Client: The target is a YcfA family protein from Bacteria candidate phyla: MKLPPSAKNITARRLISALKRDGFHLTTGRRGVLLFRHPDGRKVEVHFHHSGQTFPPKTLKAMIEDAAWTIEDLKRLKLIP

The starting antibody Fv, numbered sequentially along each chain, is: VH: EVQLVQSGAEVKKPGASVKVSCKASGYTSTIRQAYWVRQAPGQGLEWIGEIFALIRLSNFNEKFKSRATLTVDTSTSTAYLELSSLRSEDTAVYYCARLVEKYYWGQGTLVTVSS VL: DIQMTQSPSSLSASVGDRVTITCKASQNLYYAVAWFQQKPGKAPKGLIRSVYILFSGVPSRFSGSGSGTDFTLTISSLQPEDFATYYCQQSEGPPPTFGQGTKVEIK

Computed backbone of the complex, before any changes:
Amino acid sequence: MKLPPSAKNITARRLISALKRDGFHLTTGRRGVLLFRHPDGRKVEVHFHHSGQTFPPKTLKAMIEDAAWTIEDLKRLKLIP
Amino acid sequence: EVQLVQSGAEVKKPGASVKVSCKASGYTSTIRQAYWVRQAPGQGLEWIGEIFALIRLSNFNEKFKSRATLTVDTSTSTAYLELSSLRSEDTAVYYCARLVEKYYWGQGTLVTVSS
Amino acid sequence: DIQMTQSPSSLSASVGDRVTITCKASQNLYYAVAWFQQKPGKAPKGLIRSVYILFSGVPSRFSGSGSGTDFTLTISSLQPEDFATYYCQQSEGPPPTFGQGTKVEIK
Repeated sequence: MKLPPSAKNITARRLISALKRDGFHLTTGRRGVLLFRHPDGRKVEVHFHHSGQTFPPKTLKAMIEDAAWTIEDLKRLKLIP
Repeated sequence: EVQLVQSGAEVKKPGASVKVSCKASGYTSTIRQAYWVRQAPGQGLEWIGEIFALIRLSNFNEKFKSRATLTVDTSTSTAYLELSSLRSEDTAVYYCARLVEKYYWGQGTLVTVSS
Repeated sequence: DIQMTQSPSSLSASVGDRVTITCKASQNLYYAVAWFQQKPGKAPKGLIRSVYILFSGVPSRFSGSGSGTDFTLTISSLQPEDFATYYCQQSEGPPPTFGQGTKVEIK
């Protein structure tokens, strides 16, 4: 999947909020080191230093793929316009 | 489209270690998560552990925790299971697996532990 | 550990039969129950996730149901390719655990 340029602005805070809205729940967490699990078996690891941080493109793409999100999901979750 | 290809069968003596590899292909990004399951001959499935390389977390079935190590080499998109202090009851087919939009399984690696 | 107890351990059935396999969990589960099919010499294949959701490409004759501690896999009209061993799995509580398997054999 190719991410639109607007995806570069997704912060750790917004990503975490989107995961929770999409039914993921935190199962393992320390400051900045989080594992989210979905009842359907999907798992997303999130590693960040501060909540306002964005992510390198490769890392962001990997988290989106682990979440099994499409471009339409990103719009629905308000991660891109 | 994801394919998991495991290393070949191994024969080991009791007390030795084995390291099984699991190379992902068809993935659009590097592999960072892997699950490991084994199946002794004629037996059911037994979960060994999982690794989340980005956050440096591995979780193990308590049965294997002292003897198992999971790693991922993101540069080669390869996950590894190392099991030490092998015993005859460790004879099994070892599978790697990954859940994304569906469950992807490696073809399995037979490890035989015998004198 | 959460135990998953499958029944029956094996069954014999004819093509066209309705087959029901059950799993009982040692404690309540919410949705993290999956079912796998395994043929001899092959890796397992995912059939169902989240109790009732079929993986892509799985025929509609397979269905899952259940809640609490009791979960069921149903094959509505058994086909020749369905003779295999079936496993349930919970992944809600660590560690993930499998039932002991149910072998479905030709009668």

Consultant: Every structure and binding outcome here is computed rather than measured.

Client: What happens with H:serine 29 to glycine and H:phenylalanine 52 to arginine?

Consultant: Predicted binding is weaker, with no reliable pose, so the starting design remains our template. There, H:Ser29 hydrogen-bonds to the target's helical Glu65, while H:Phe52 in CDR-H2 lies against its strand residues Leu35, Lys43 and Glu45. Glycine loses the hydroxyl, and arginine may be unwelcome near lysine.

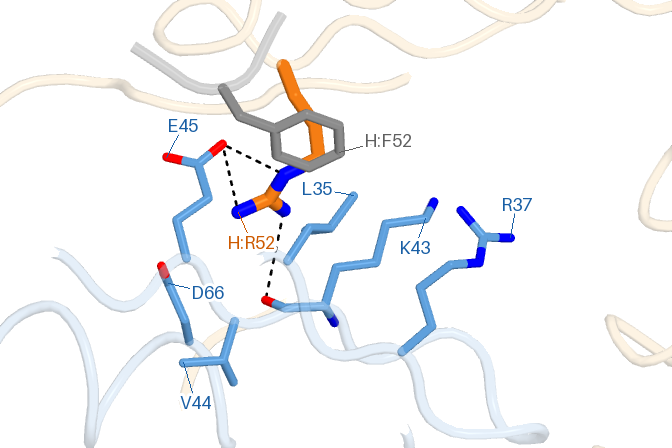
H:phenylalanine 52 to arginine near the target's Leu35, Lys43 and Glu45, with the old side chain gray, the new one orange and target residues blue. The close-ups each come from a single predicted structure, whose polar contacts are dashed; a bond that most other predictions lack is treated as absent in the text.

Client: And H:threonine 28 to serine with H:isoleucine 55 to leucine?

Consultant: The prediction is weaker binding and an uncertain placement. H:Thr28 hydrogen-bonds to the target's Glu65, and H:Ile55 rests on its Val33, Leu35 and Glu45. Both swaps are conservative, and the contacts don't explain the loss.

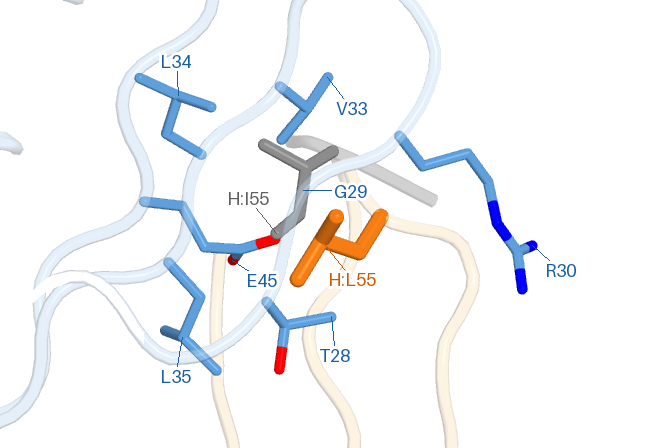
H:isoleucine 55 to leucine beside the target's Val33, Leu35 and Glu45.

Client: What about H:phenylalanine 52 to tryptophan and L:arginine 49 to tyrosine?

Consultant: This mutant is predicted to bind more weakly and finds no convincing pose. The framework residue L:Arg49 forms a salt bridge with Asp40 in a target loop, which tyrosine cannot do. The larger ring may also fit poorly.

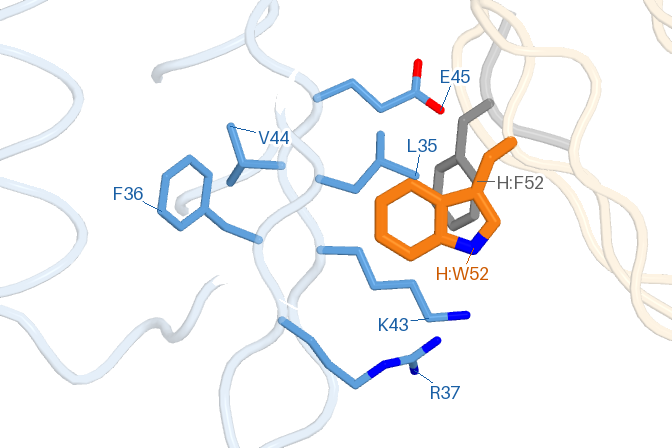
H:phenylalanine 52 to tryptophan by the target's Leu35, Arg37 and Lys43.

Client: Next, H:threonine 28 to aspartate with H:leucine 99 to proline?

Consultant: Predicted binding weakens, and the pose is unresolved. Aspartate could repel the target's Glu65, while proline may constrain CDR-H3 where H:Leu99 meets the target's Gly41.

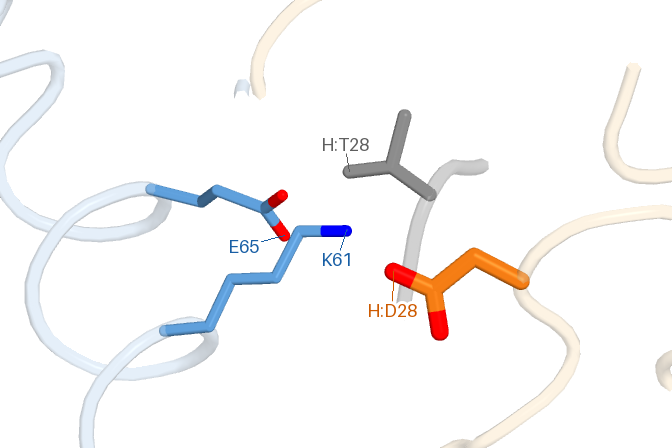
H:threonine 28 to aspartate near the target's Lys61 and Glu65.

Client: How do H:glutamine 33 to threonine and H:isoleucine 55 to alanine fare?

Consultant: They give weaker predicted binding, without a trustworthy pose. H:Gln33 in CDR-H1 hydrogen-bonds to both the target's Lys43 backbone and its Asp66. Threonine may be too short to bridge them, and alanine offers less surface for hydrophobic packing.

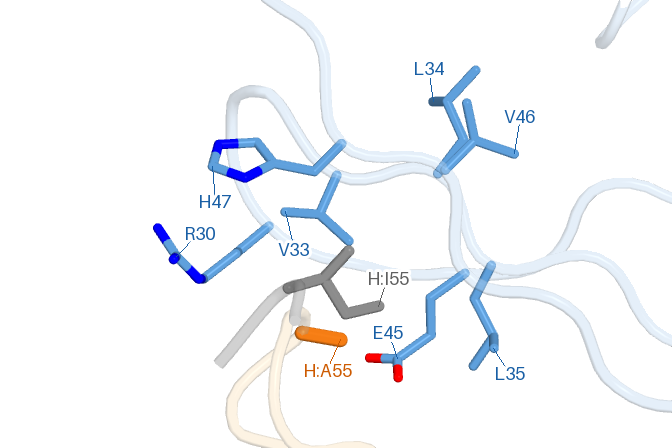
H:isoleucine 55 to alanine beside the target's Val33, Leu35 and Glu45.

Client: And H:serine 29 to leucine plus H:leucine 54 to isoleucine?

Consultant: Predicted binding is about the same, so neither is kept. H:Leu29 only grazes the target's Glu65. H:Ile54 loses contact with the target's His47 but retains the backbone hydrogen bond to its Glu45. That glutamate trades a salt bridge with H:Arg32 for a hydrogen bond with H:Gln33, perhaps compensating.

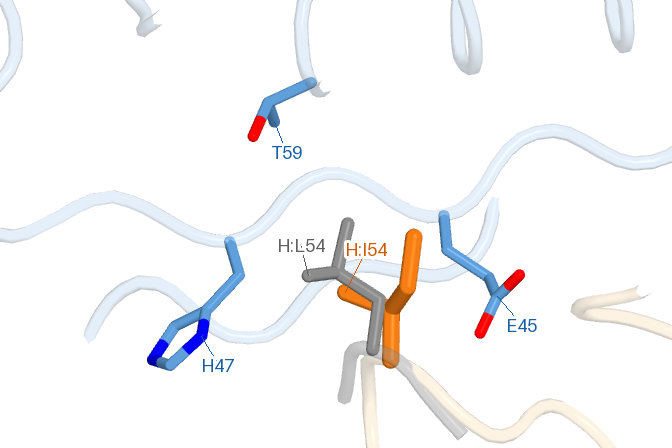
H:leucine 54 to isoleucine near the target's Glu45 and His47.

Client: What of H:glutamate 50 to serine with L:serine 50 to alanine?

Consultant: Binding is expected to be weaker, and no dependable pose emerges. L:Ser50 only brushes the target's Pro39 and Asp40, so the likelier cost is losing the salt bridge between H:Glu50 and the target's Arg37.

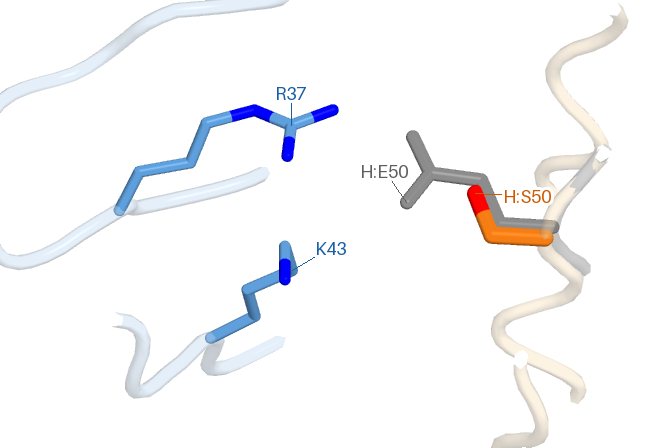
H:glutamate 50 to serine, overlaid on the template's pose, by the target's Arg37 and Lys43.

Client: Suppose we take H:glutamate 50 to glutamine and H:phenylalanine 52 to glycine?

Consultant: Weaker binding is predicted, with the placement in doubt. Glutamine keeps glutamate's size but lacks the charge to pair with the target's Arg37. Glycine removes the neighboring ring too, so their effects can't be separated.

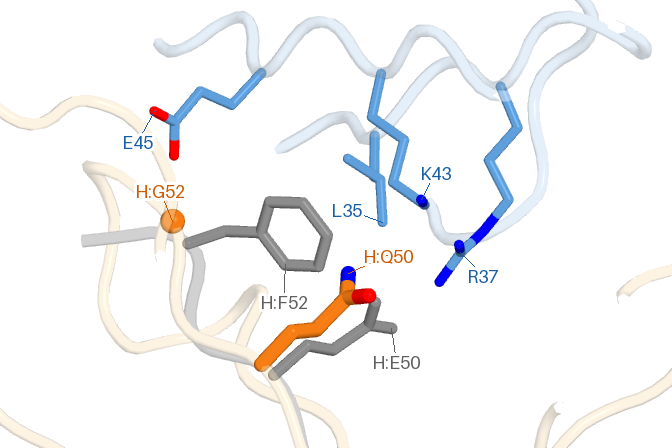
H:glutamate 50 to glutamine and H:phenylalanine 52 to glycine, overlaid on the template's pose, near the target's Leu35, Arg37 and Lys43.

Client: What about H:isoleucine 55 to leucine with H:leucine 99 to glycine?

Consultant: Predicted binding is essentially unchanged, and the template stays. H:Leu55 still covers the target's Val33 and Leu35, adding backbone hydrogen bonds to its Arg30 and Glu45, while H:Gly99 makes no lasting contact. H:Arg32 loses its salt bridges as H:Arg98 gains one with the target's Glu65. Leucine thus seems acceptable at H:55 in some combinations.

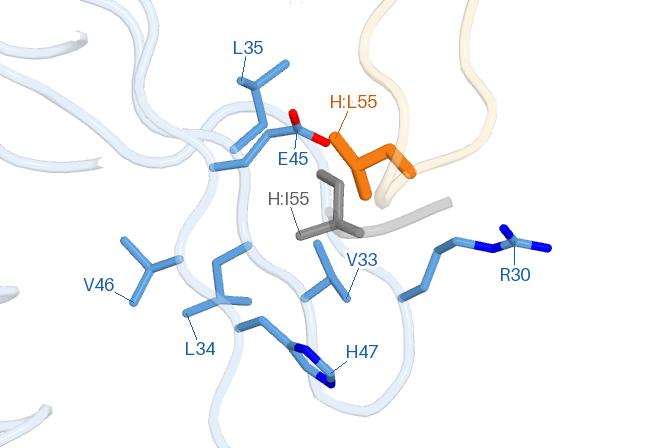
H:isoleucine 55 to leucine among the target's Arg30, Val33, Leu35 and Glu45.

Client: And H:threonine 28 to aspartate with H:glutamine 33 to arginine?

Consultant: The pair weakens predicted binding and leaves no clear pose. Each swap could replace hydrogen bonding with repulsion: aspartate near the target's Glu65, arginine near its Lys43.

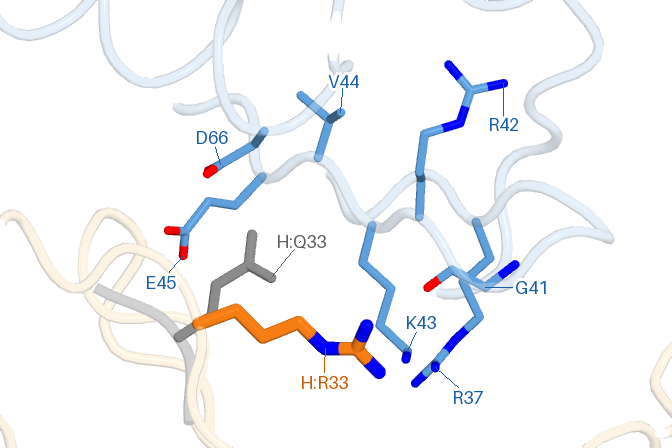
H:glutamine 33 to arginine, overlaid on the template's pose, near the target's Lys43 and Asp66.

Client: How about H:threonine 28 to aspartate with H:isoleucine 55 to glutamine?

Consultant: Predicted binding comes out weaker, with no credible pose. Besides that possible acid clash, polar glutamine probably suits the target's Val33 and Leu35 less than isoleucine does.

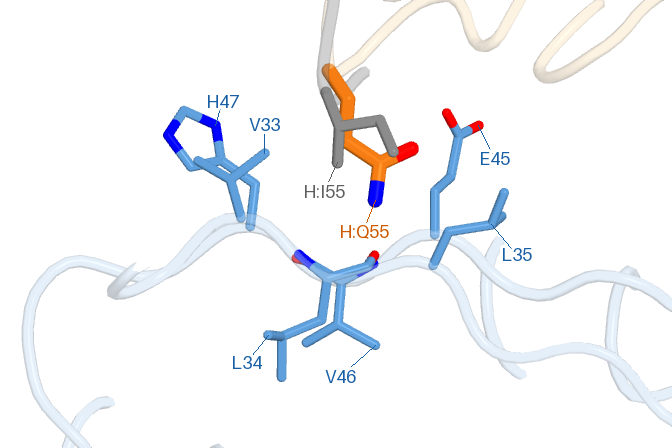
H:isoleucine 55 to glutamine, overlaid on the template's pose, by the target's Val33 and Leu35.

Client: Then H:serine 29 to alanine and H:phenylalanine 52 to isoleucine?

Consultant: This mutant's predicted binding is weaker and its placement unreliable. Alanine cannot hydrogen-bond to the target's Glu65, though leucine, which also cannot, was tolerated. Branched isoleucine may sit awkwardly against the target's strands.

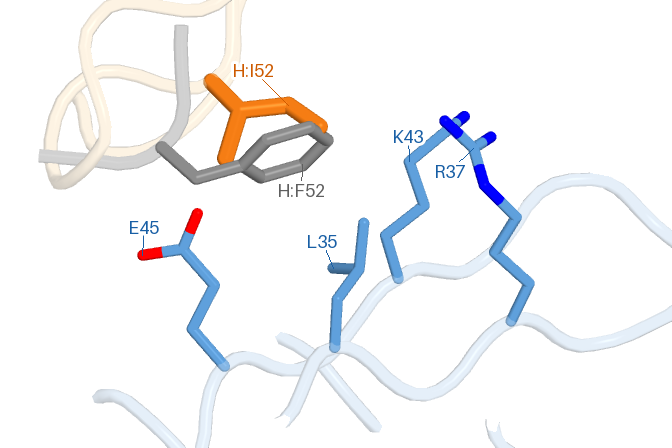
H:phenylalanine 52 to isoleucine near the target's Leu35, Lys43 and Glu45.

Client: What comes of H:glutamine 33 to aspartate with H:valine 100 to glutamine?

Consultant: Weaker predicted binding, without a settled pose. H:Val100 only skims the target's Arg42 and Glu65, so I suspect the aspartate, which puts a negative charge where glutamine bonded to the target's Asp66.

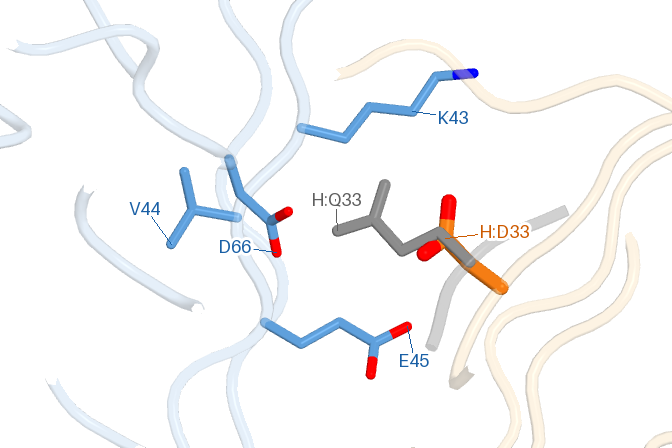
H:glutamine 33 to aspartate near the target's Lys43, Glu45 and Asp66.

Client: And H:tyrosine 35 to histidine with H:valine 100 to glycine?

Consultant: Predicted binding is stronger, and this mutant becomes the template. H:His35 gives up tyrosine's hydrogen bond and packing with the target's Lys43, and H:Gly100 hardly meets the target. Elsewhere, some contacts go, but H:Gln33, H:Leu54 and H:Ile55 gain packing on the target's Asp66, Val33 and Thr28, respectively. Smaller side chains may let the loops resettle, though neither swap can be credited alone.

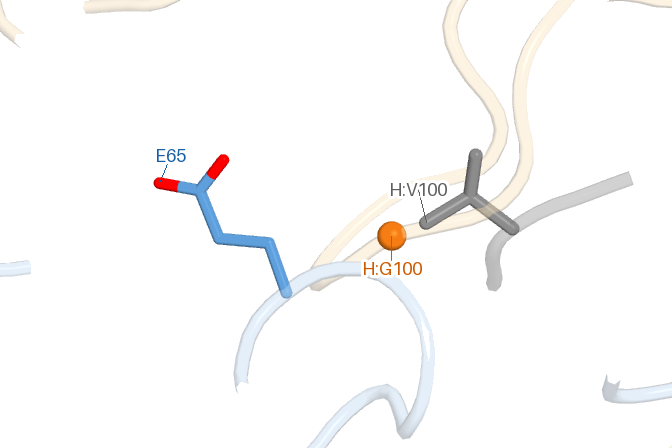
H:valine 100 to glycine near the target's Glu65.

Client: From there, H:serine 29 to glutamate and H:leucine 54 to aspartate?

Consultant: Predicted binding is far weaker, and the pose becomes uncertain. H:Ser29 hydrogen-bonds to the target's Glu65, and H:Leu54 lies on its Val33 and Glu45. Both swaps put an acid beside an acid, so repulsion is plausible.

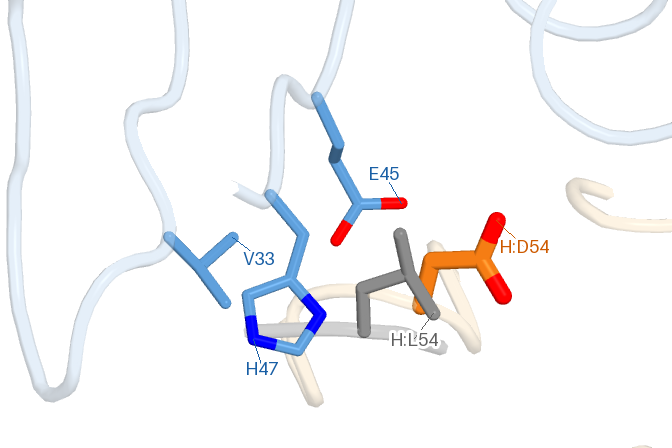
H:leucine 54 to aspartate, overlaid on the template's pose, by the target's Val33, Glu45 and His47.

Client: What about H:glutamate 101 to arginine with L:glutamate 92 to tyrosine?

Consultant: Far stronger binding is predicted, and both swaps join the template. H:Glu101 in CDR-H3 only grazed the target's Glu65. H:Arg101 forms a salt bridge and backbone hydrogen bonds with it, and packs against the target's Met1, Ala68 and Trp69. H:Tyr104 also gains a hydrogen bond to that glutamate. L:92 makes no stable contact before or after, so arginine probably drives the gain, though it isn't tested alone.

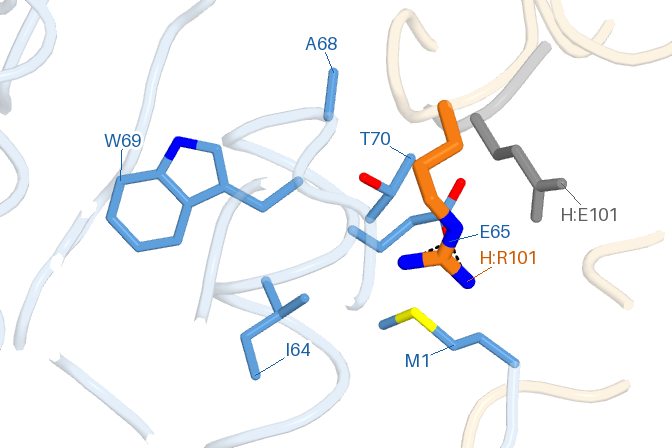
H:glutamate 101 to arginine among the target's Met1, Glu65, Ala68 and Trp69.

Client: And H:phenylalanine 52 to alanine with L:serine 91 to leucine?

Consultant: Predicted binding holds about level, so neither is adopted. H:Ala52 still touches the target's Glu45 but loses its Leu35, Arg37 and Lys43. L:Leu91, like serine, only brushes the target's Asp40 loop. H:Gln33 gains a hydrogen bond to the target's Lys43. The ring appears dispensable in this template, perhaps because other contacts hold the pose.

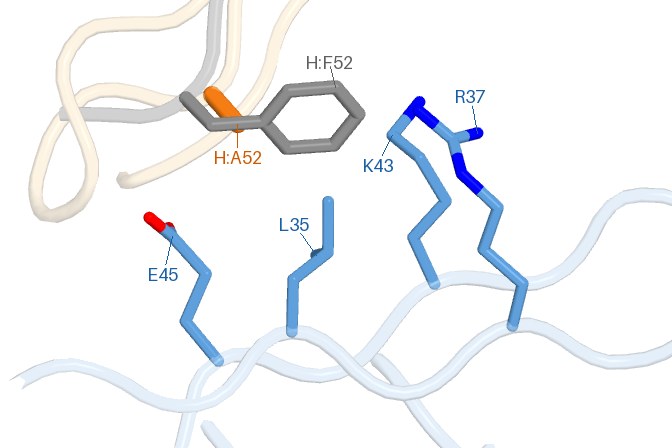
H:phenylalanine 52 to alanine near the target's Leu35, Arg37, Lys43 and Glu45.

Client: Which design is best overall?

Consultant: The template carrying H:His35, H:Gly100, H:Arg101 and L:Tyr92, with a confidently modelled interface and far stronger predicted binding than the start: VH: EVQLVQSGAEVKKPGASVKVSCKASGYTSTIRQAHWVRQAPGQGLEWIGEIFALIRLSNFNEKFKSRATLTVDTSTSTAYLELSSLRSEDTAVYYCARLGRKYYWGQGTLVTVSS VL: DIQMTQSPSSLSASVGDRVTITCKASQNLYYAVAWFQQKPGKAPKGLIRSVYILFSGVPSRFSGSGSGTDFTLTISSLQPEDFATYYCQQSYGPPPTFGQGTKVEIK

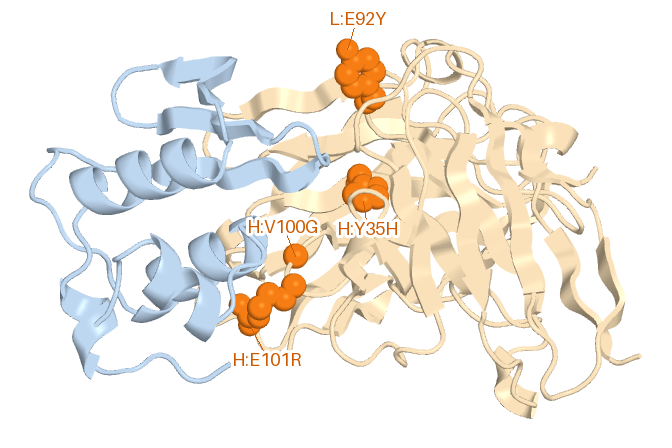
The final complex, with the target pale blue, the binder pale orange and side chains that differ from the start as orange spheres.

Client: So what does this target want from a binder?

Consultant: The predictions favor complementary charges: H:Arg101 and H:Arg98 for the target's helical Glu65 and Asp66, L:Arg49 for its Asp40, and H:Glu50 for its Arg37 and Lys43. They favor neutral H:Gln33 bridging the target's Lys43 backbone and Asp66, and aliphatic side chains at H:54 and H:55 by its Val33, with backbone hydrogen bonds to its Glu45. Glycine suits H:100 when paired with H:His35, while H:Phe52 packs broadly but can be spared in the final template.

They disfavor acids at H:28, H:29, H:33 and H:54, a neutral H:50, and a tiny or polar H:55. Since every mutant pairs two swaps, these individual preferences remain inferences.